# Substitutions in a minibinder against a Chloroflexota DUF4375 protein

The target was a DUF4375 domain-containing protein from a Chloroflexota bacterium, possibly a single domain of it. The site was largely helical, taking in the stretch from Glu40 to Ser54, a loop bearing His98 and Thr99, and the surface from Leu100 to Tyr120.

Target sequence: MVYFALIPRVAGTVDEQYATTKSWTKGLQMLWATQLVDDEVNNGGFNQYFFNRSGQWAMEAIEGFRLIGVIERAEIVKAAVDQFFADAPTLRRYYQEHTLESFSESYKHTQLDRLDKRWYAAPNFHLARTEYIRRHPDEFTLPPPR

Starting minibinder, 77 residues: MSEEEELATGDFDVGGKRVKVVFDLLSNELTIYIDEVKDPEEAKRLLRKVVKKVKKKVKSKEIGRATRIAFIRVRLR

Modelled complex:
């Protein structure tokens, strides 16, 4: 799978990783961002997605789901971003502390659970993504090593 | 004398679930695996108990070095 080949090409701080991925094709950005949000949310919900700063790619995930025609997941990510910014004044200290304890405690201060449940209930999107890859093979040539 | 209470890994029993904690020394990523949970919501409820166990066994200096912290990884049915 192309996604696993991308992992070793992305390193450094979140800001450095983001800059690297922004140099990629739109197809690779879509693949990275949609897989990242799906992995994080299926593990610990949108709170984990934002706590780990994976939300840095939220706009690319929204655009990526739209690109492959998976509008509901794009809408869920957009709603999660909006809710995260609404929760931010309360969450800031837990996210800045950035410990296992502050991660656990931060769950008490978000309004993201309903969006997590929408994510878990939404139809599988992997077939739609695979079809896009098959139609645009030139967008999925591996980038140069870093 | 075993002074390695700050673990790169650890196995616990929390609420009848097997929990594995892995700290990746190369990436400084801390991952928490919770076996035998039916969905991510159960894993999130267990997190508080997991934190208490890890805090008891792991000294704060080692946890404080993580640059990417605290995945809840679950086995989905």

The binder met this site mainly through its first helix and its third and fourth strands. All structures and binding effects described here were computed, not measured in a laboratory. Each mutant was built on, and compared with, the best design so far, the incumbent.

## p.Leu30Met/p.Lys44Val/p.Ile69Leu

The mutant p.Leu30Met/p.Lys44Val/p.Ile69Leu was a probable impairment in the predictions. It could not be placed reliably on the target. Binder Leu30 and Ile69 had both rested against target Leu100, while helical Lys44 had lain on target Tyr107 and formed salt bridges with Asp113 and Asp116. Valine could offer no such charge, though the two hydrophobic swaps may also have mattered.

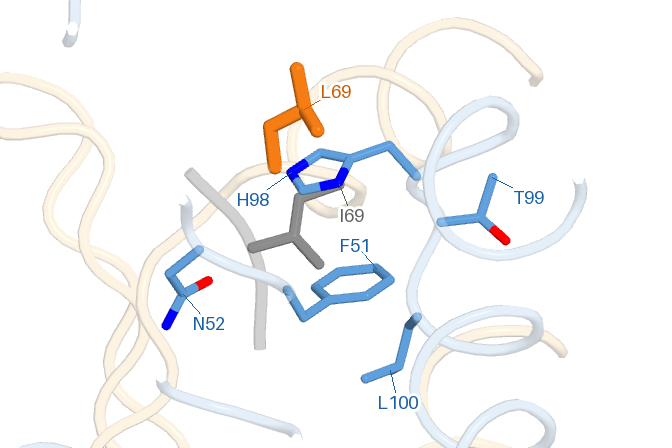
Binder p.Ile69Leu, overlaid on the earlier pose near target Phe51, Thr99 and Leu100, with the old side chain gray, the new one orange and target residues blue. Throughout, dashed lines are the polar contacts of just the one model drawn; some don't hold up in repeat predictions, and the text doesn't count them.

## p.Lys44Leu/p.Ile69His/p.Arg73Leu

Predicted affinity went down with p.Lys44Leu/p.Ile69His/p.Arg73Leu, and no dependable pose emerged. The binder again lost its Lys44 charge, and a polar histidine replaced the isoleucine that had nestled among target Phe51, Thr99 and Leu100. Either could have been costly. Binder Arg73 had only grazed target Asn43.

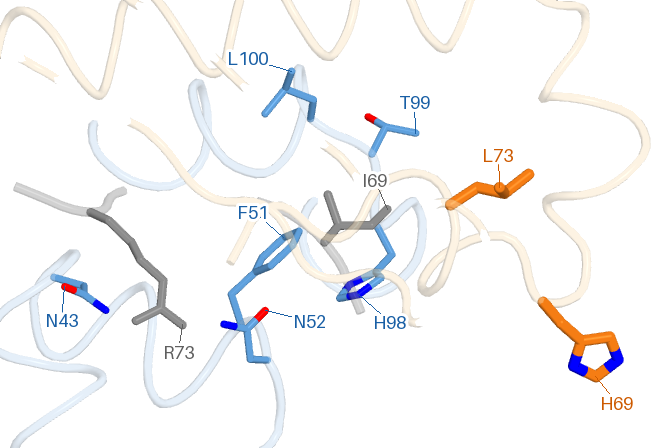
Binder p.Ile69His/p.Arg73Leu, overlaid on the earlier pose near target Asn43, Phe51 and Leu100.

## p.Val54Ile/p.Arg68Glu/p.Ile69Leu

The p.Val54Ile/p.Arg68Glu/p.Ile69Leu mutant was predicted to bind less strongly than the incumbent. Its placement was uncertain. Arg68, on the binder's fourth strand, had paired with target Glu40, so glutamate plausibly turned attraction into repulsion. The other substitutions reshaped side chains touching target Leu100.

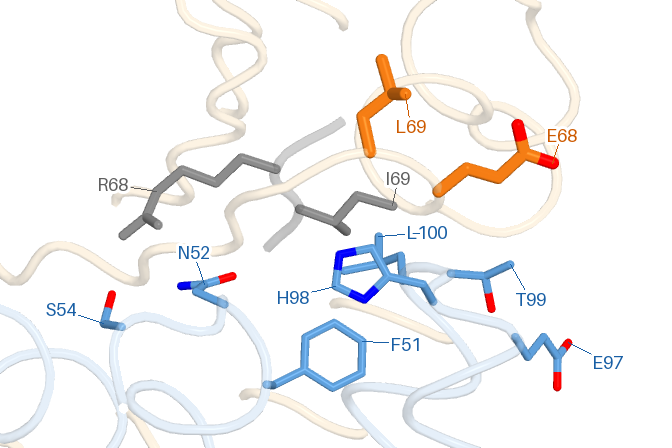
Binder p.Arg68Glu/p.Ile69Leu, overlaid on the earlier pose near target Phe51, Asn52, Ser54 and Leu100.

## p.Ile32Val/p.Val51Ala/p.Phe71Asp

Following p.Ile32Val/p.Val51Ala/p.Phe71Asp, the modelled complex was less stable and lacked a trustworthy arrangement. Binder Ile32 and Val51 had helped cover target Leu100, and both became smaller. Binder Phe71, lightly touching target Asn43 and Gln48, became charged. Lost hydrophobic surface was a reasonable explanation, without singling out any position.

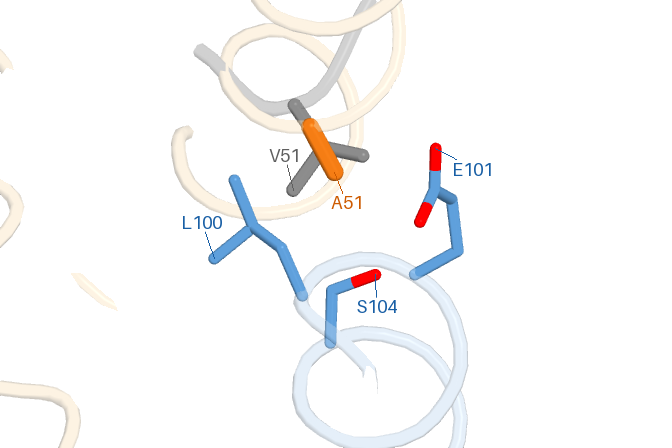
Binder p.Val51Ala beside target Leu100, Glu101 and Ser104.

## p.Glu29Ser/p.Ala70Asn/p.Ile72Val

With p.Glu29Ser/p.Ala70Asn/p.Ile72Val, the binder was computed to be about on par with the incumbent, which stayed. Binder position 29 made no lasting target contact, position 70 traded a glancing touch on target Gln48 for one on Asn52, and position 72 still brushed Asn43. Little was apparently at stake.

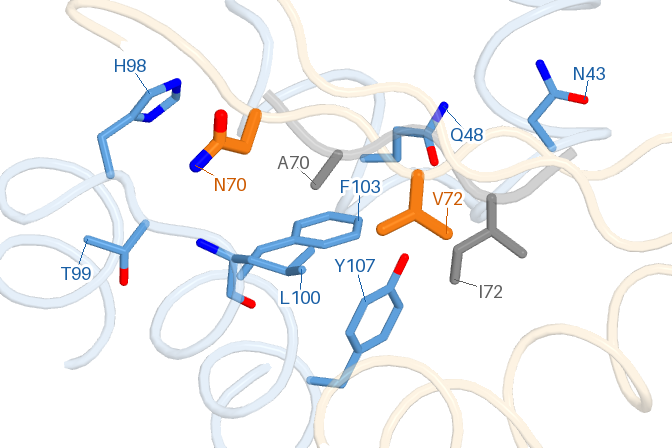
Binder p.Ala70Asn/p.Ile72Val with target residues including Asn43 and Gln48.

## p.Lys44Glu/p.Arg68Lys/p.Phe71Tyr

Modelling indicated that p.Lys44Glu/p.Arg68Lys/p.Phe71Tyr weakened the interface, leaving no reliable pose. Glutamate at binder position 44 would have faced target Asp113 and Asp116, making repulsion the leading suspect. The other substitutions preserved the binder's positive charge at 68 and aromatic ring at 71.

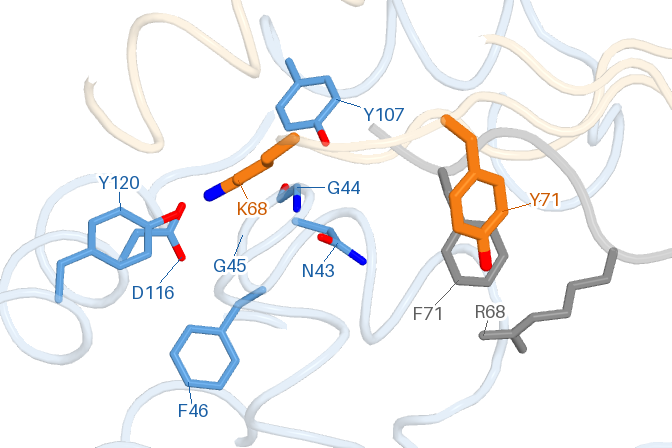
Binder p.Arg68Lys/p.Phe71Tyr, overlaid on the earlier pose, with target residues including Asn43, Gly44 and Tyr107.

## p.Ile32Val/p.Pro40Leu/p.Phe71Ile

The combination p.Ile32Val/p.Pro40Leu/p.Phe71Ile gave a large predicted improvement and became the incumbent. Binder Val32 still reached target Leu100. In the binder's helix, Pro40 had leaned on target Tyr120, whereas leucine lay against Gly44 and Asp116. Glycine leaves backbone exposed, which a nonpolar side chain can cover. Binder Ile71 only skimmed target Gln48 and Asn52, but its β-branched shape generally suits a strand.

Meanwhile, binder Lys44 lost its bridge to target Asp116, and binder Leu47 left Tyr107. The interface seemed to have resettled, though these contacts did not explain so large a gain.

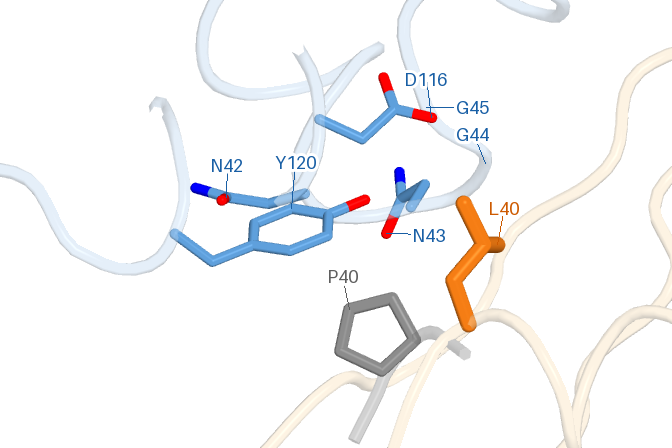
Binder p.Pro40Leu near target Gly44, Asp116 and Tyr120.

## p.Lys44Glu/p.Arg48Met/p.Val74Asp

Predicted affinity fell sharply with p.Lys44Glu/p.Arg48Met/p.Val74Asp, and the mutant found no convincing position. Binder Arg48 and Val74 had made only marginal contacts, whereas Lys44 had still bridged to target Asp113. Charge reversal was again the natural suspect, although aspartate might also have unsettled the binder's strand.

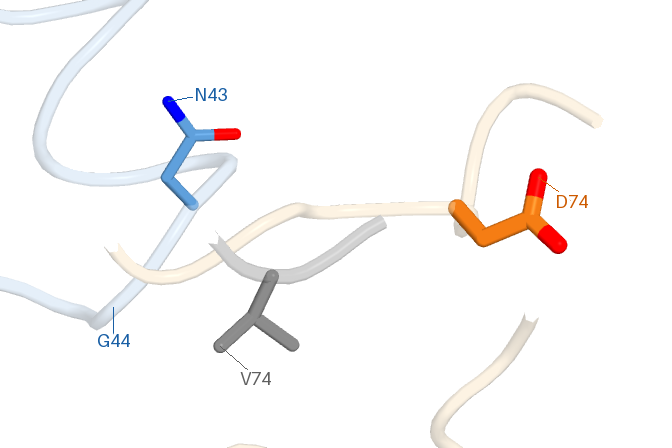
Binder p.Val74Asp, overlaid on the earlier pose beside target Asn43 and Gly44.

## p.Leu47Val/p.Val74Ile/p.Arg75Lys

The p.Leu47Val/p.Val74Ile/p.Arg75Lys mutant was expected to bind far less strongly, and its pose was unresolved. Binder Leu47 had reached from the helix to target Leu100, Phe103 and Ser104. Valine, shorter and less comfortable in helices, may have underfilled that space. The other two substitutions were conservative and peripheral.

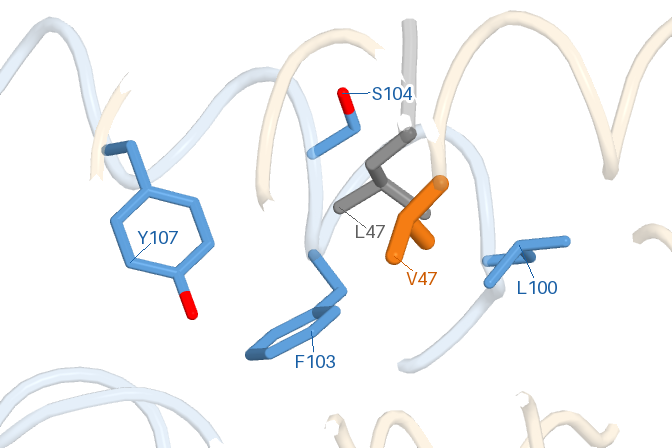
Binder p.Leu47Val, overlaid on the earlier pose near target Leu100, Phe103, Ser104 and Tyr107.

## p.Ala66Pro/p.Ala70Ser

After p.Ala66Pro/p.Ala70Ser, the computed complex was more stable, and both substitutions were carried forward. Binder Ala66, in a loop, had made no persistent target contact; as proline, its backbone hydrogen-bonded to target His98, perhaps because the ring restrained the loop. Binder Ala70 had merely brushed target Phe51, Asn52 and His98, whereas serine hydrogen-bonded to Asn52. Either new bond could have contributed.

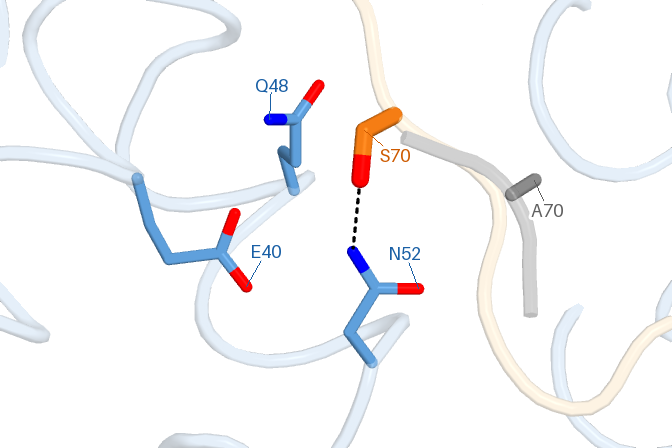
Binder p.Ala70Ser near target Glu40, Gln48 and Asn52, with the old binder overlaid on the new pose.

## p.Leu47Pro/p.Ile69Val/p.Ser70Val

The predictions made p.Leu47Pro/p.Ile69Val/p.Ser70Val a far poorer binder than the incumbent, with no settled pose. Proline probably disrupted the binder's helix where it met target Phe103 and Ser104. Valine at binder position 69 shortened a side chain touching target Phe51, Thr99, Leu100 and Phe103, and at 70 it removed the hydroxyl that had bonded to Asn52.

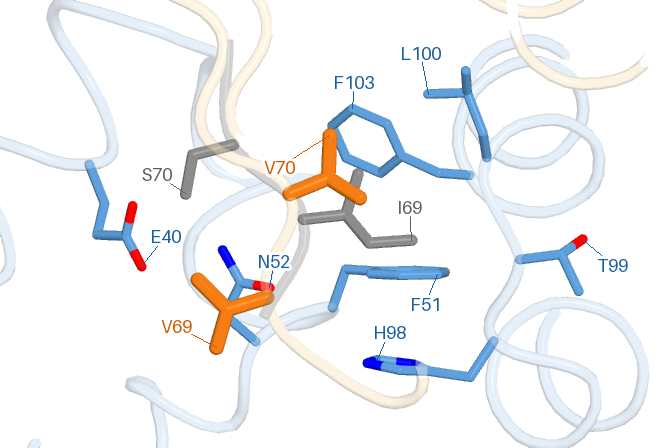
Binder p.Ile69Val/p.Ser70Val, overlaid on the earlier pose near target Phe51, Asn52, Leu100 and Phe103.

## p.Arg48Phe/p.Arg68Pro/p.Ile72Val

In the model, p.Arg48Phe/p.Arg68Pro/p.Ile72Val greatly weakened the interface, and the binder could not be located with confidence. Proline at binder position 68 removed the charge paired with target Glu40 and may have distorted the strand beside Asn52. Binder Arg48 had been marginal, and valine at 72 had been tolerated in an earlier mutant.

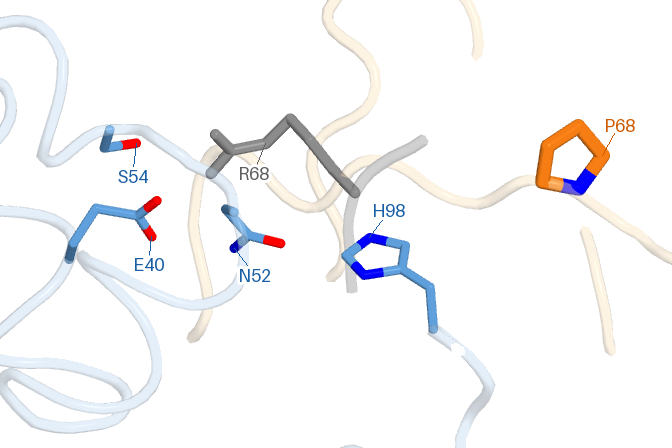
Binder p.Arg68Pro, overlaid on the earlier pose near target Glu40, Asn52, Ser54 and His98.

## p.Leu30Asn/p.Val51Met

The pair p.Leu30Asn/p.Val51Met was a severe predicted impairment, yielding no credible pose. Both binder residues had touched target Leu100, from the third strand and the helix respectively. Asparagine brought a polar amide to that greasy contact, while the longer methionine may have crowded it.

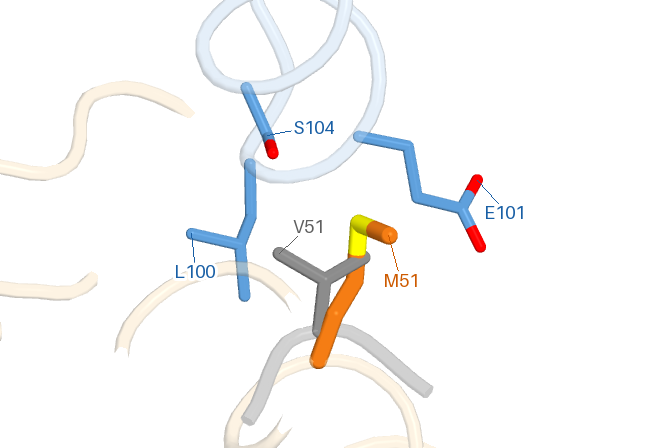
Binder p.Val51Met beside target Leu100, Glu101 and Ser104.

## p.Ser2Thr/p.Gly64Lys/p.Ile71Phe

Computed affinity dropped with p.Ser2Thr/p.Gly64Lys/p.Ile71Phe. In the incumbent, binder Ile71 now sat against target Asn43, Gly44, Phe103 and Tyr107. Phenylalanine kept the backbone hydrogen bond to target Gln48 but lost Asn43 and Tyr107, suggesting a poorer fit. Binder Leu40 also left target Asp116, while Leu47 gained Leu100. Neither loop substitution engaged the target, although replacing binder Gly64, which had grazed target Thr99, could have strained its loop.

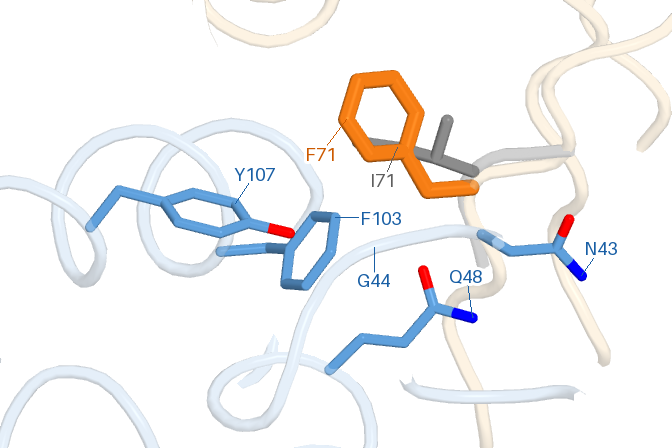
Binder p.Ile71Phe among target Asn43, Gly44, Gln48, Phe103 and Tyr107.

## p.Lys44Gln/p.Val51Gln/p.Ile71Leu

The p.Lys44Gln/p.Val51Gln/p.Ile71Leu mutant was modelled as binding less strongly. Binder Gln44 kept target Tyr107 but lost the Asp113 salt bridge, and binder Gln51 kept Glu101 but lost Leu100. Binder Leu71, like phenylalanine, missed target Asn43 and Tyr107, hinting that isoleucine's shape mattered. Elsewhere, binder Arg48 came unfavorably close to target Lys108, while binder Arg73 gained a hydrogen bond to Tyr120.

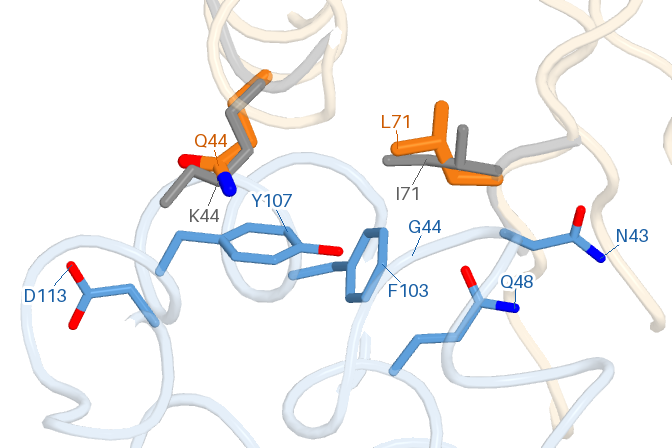
Binder p.Lys44Gln/p.Ile71Leu near target Asn43, Phe103, Tyr107 and Asp113.

## p.Arg48Glu/p.Arg68Lys

Following p.Arg48Glu/p.Arg68Lys, the predicted complex was about equally stable, and the incumbent was retained. Binder Glu48 turned a faint contact with target Lys108 into a salt bridge. Binder Lys68 stayed against target Asn52 but lost arginine's bridge to Glu40. Gain and loss may have cancelled, or both may have been minor.

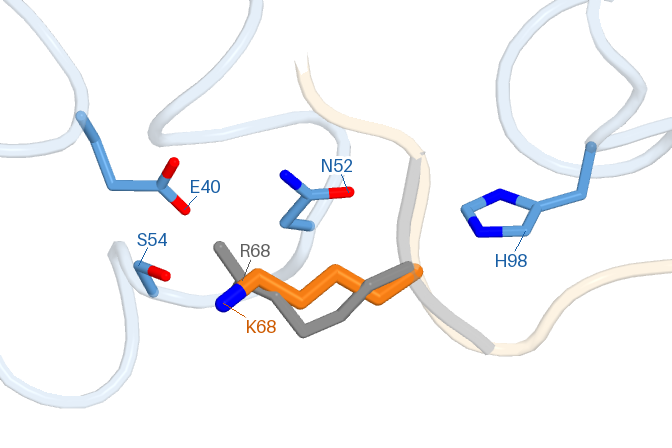
Binder p.Arg68Lys near target Glu40, Asn52, Ser54 and His98.

## p.Leu25Lys/p.Thr31Asn/p.Thr67Asp

With p.Leu25Lys/p.Thr31Asn/p.Thr67Asp, the design was predicted to be a better binder and replaced the incumbent. Binder positions 25 and 31 stayed clear of the target, and Asp67 kept threonine's backbone hydrogen bond to target His98. Binder Arg73 gained a hydrogen bond to target Tyr120, but that had also appeared in a weaker mutant. The contacts left this gain largely unexplained.

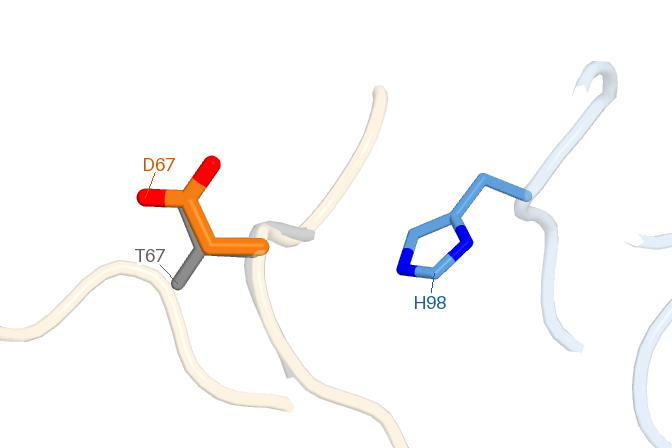
Binder p.Thr67Asp beside target His98.

## p.Leu40Phe/p.Leu47Met/p.Ser70Asn

Modelling showed p.Leu40Phe/p.Leu47Met/p.Ser70Asn weakening the interface greatly. Binder Phe40 spread beyond target Gly44 to Gly45, Tyr107 and Tyr120, whereas binder Met47 kept Phe103 but lost Ser104 and Tyr107. Binder Asn70 preserved the hydrogen bond to target Asn52. The bulky ring may have displaced the helix, or methionine may have fitted poorly; this mutant could not separate the two.

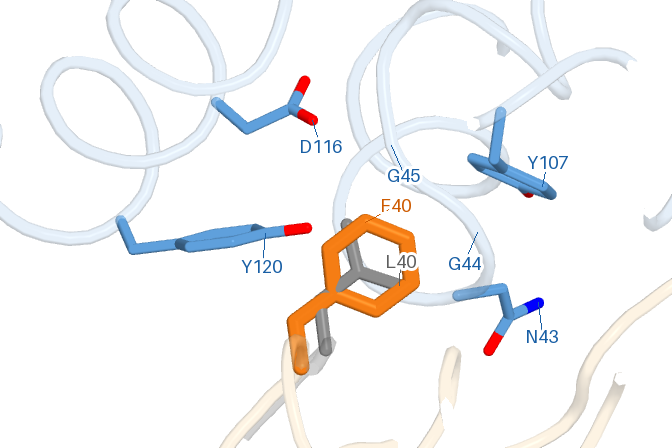
Binder p.Leu40Phe near target Gly44, Gly45, Tyr107 and Tyr120.

## The final design

The best design carried p.Leu25Lys/p.Thr31Asn/p.Ile32Val/p.Pro40Leu/p.Ala66Pro/p.Thr67Asp/p.Ala70Ser/p.Phe71Ile. It was predicted to bind far better than the starting design, with a confidently modelled interface.

Final sequence: MSEEEELATGDFDVGGKRVKVVFDKLSNELNVYIDEVKDLEEAKRLLRKVVKKVKKKVKSKEIGRPDRISIIRVRLR

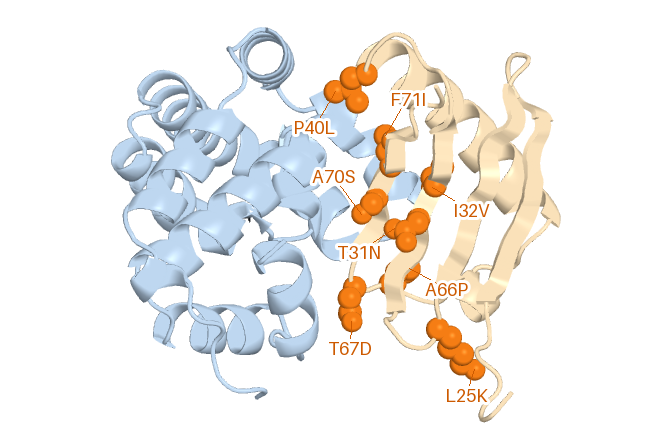
The whole final complex, with the target pale blue, the binder pale orange and side chains that differ from the start as orange spheres.

## What this target wants from a binder

The predictions favored closely fitted aliphatic side chains over the target's Leu100, Phe103 and Tyr107 patch, supplied by binder Leu30, Leu47, Val51, Val54, Ile69 and Ile71. Binder Leu40 covered target Gly44. Every mutant altering binder position 30, 47, 51 or 69 fared worse, even with similar hydrophobic replacements, although substitutions always came in groups and individual roles remained inferences.

Around that patch, the models favored positive charges facing the target's acids: binder Lys44 with Asp113, Lys55 with Glu101 and, less decisively, Arg68 with Glu40. They also favored a loop and strand placed for hydrogen bonding. The backbone of binder Pro66 and Asp67 met target His98, that of Ile69 and Ile71 met Asn52 and Gln48, and a small polar Ser70 also bonded to Asn52. Binder Arg65 reached the backbone of target Gln96 and Glu97, and Arg73 reached Asn42, Asn43 and Tyr120.

The predictions argued against removing or reversing the binder's charge at 44, placing an acid at 68, setting polar groups against target Leu100, or putting proline at binder position 47 or 68. Mutants introducing aromatic rings at binder position 40 or 71 were also computed to bind less well, even when the ring touched more of the target.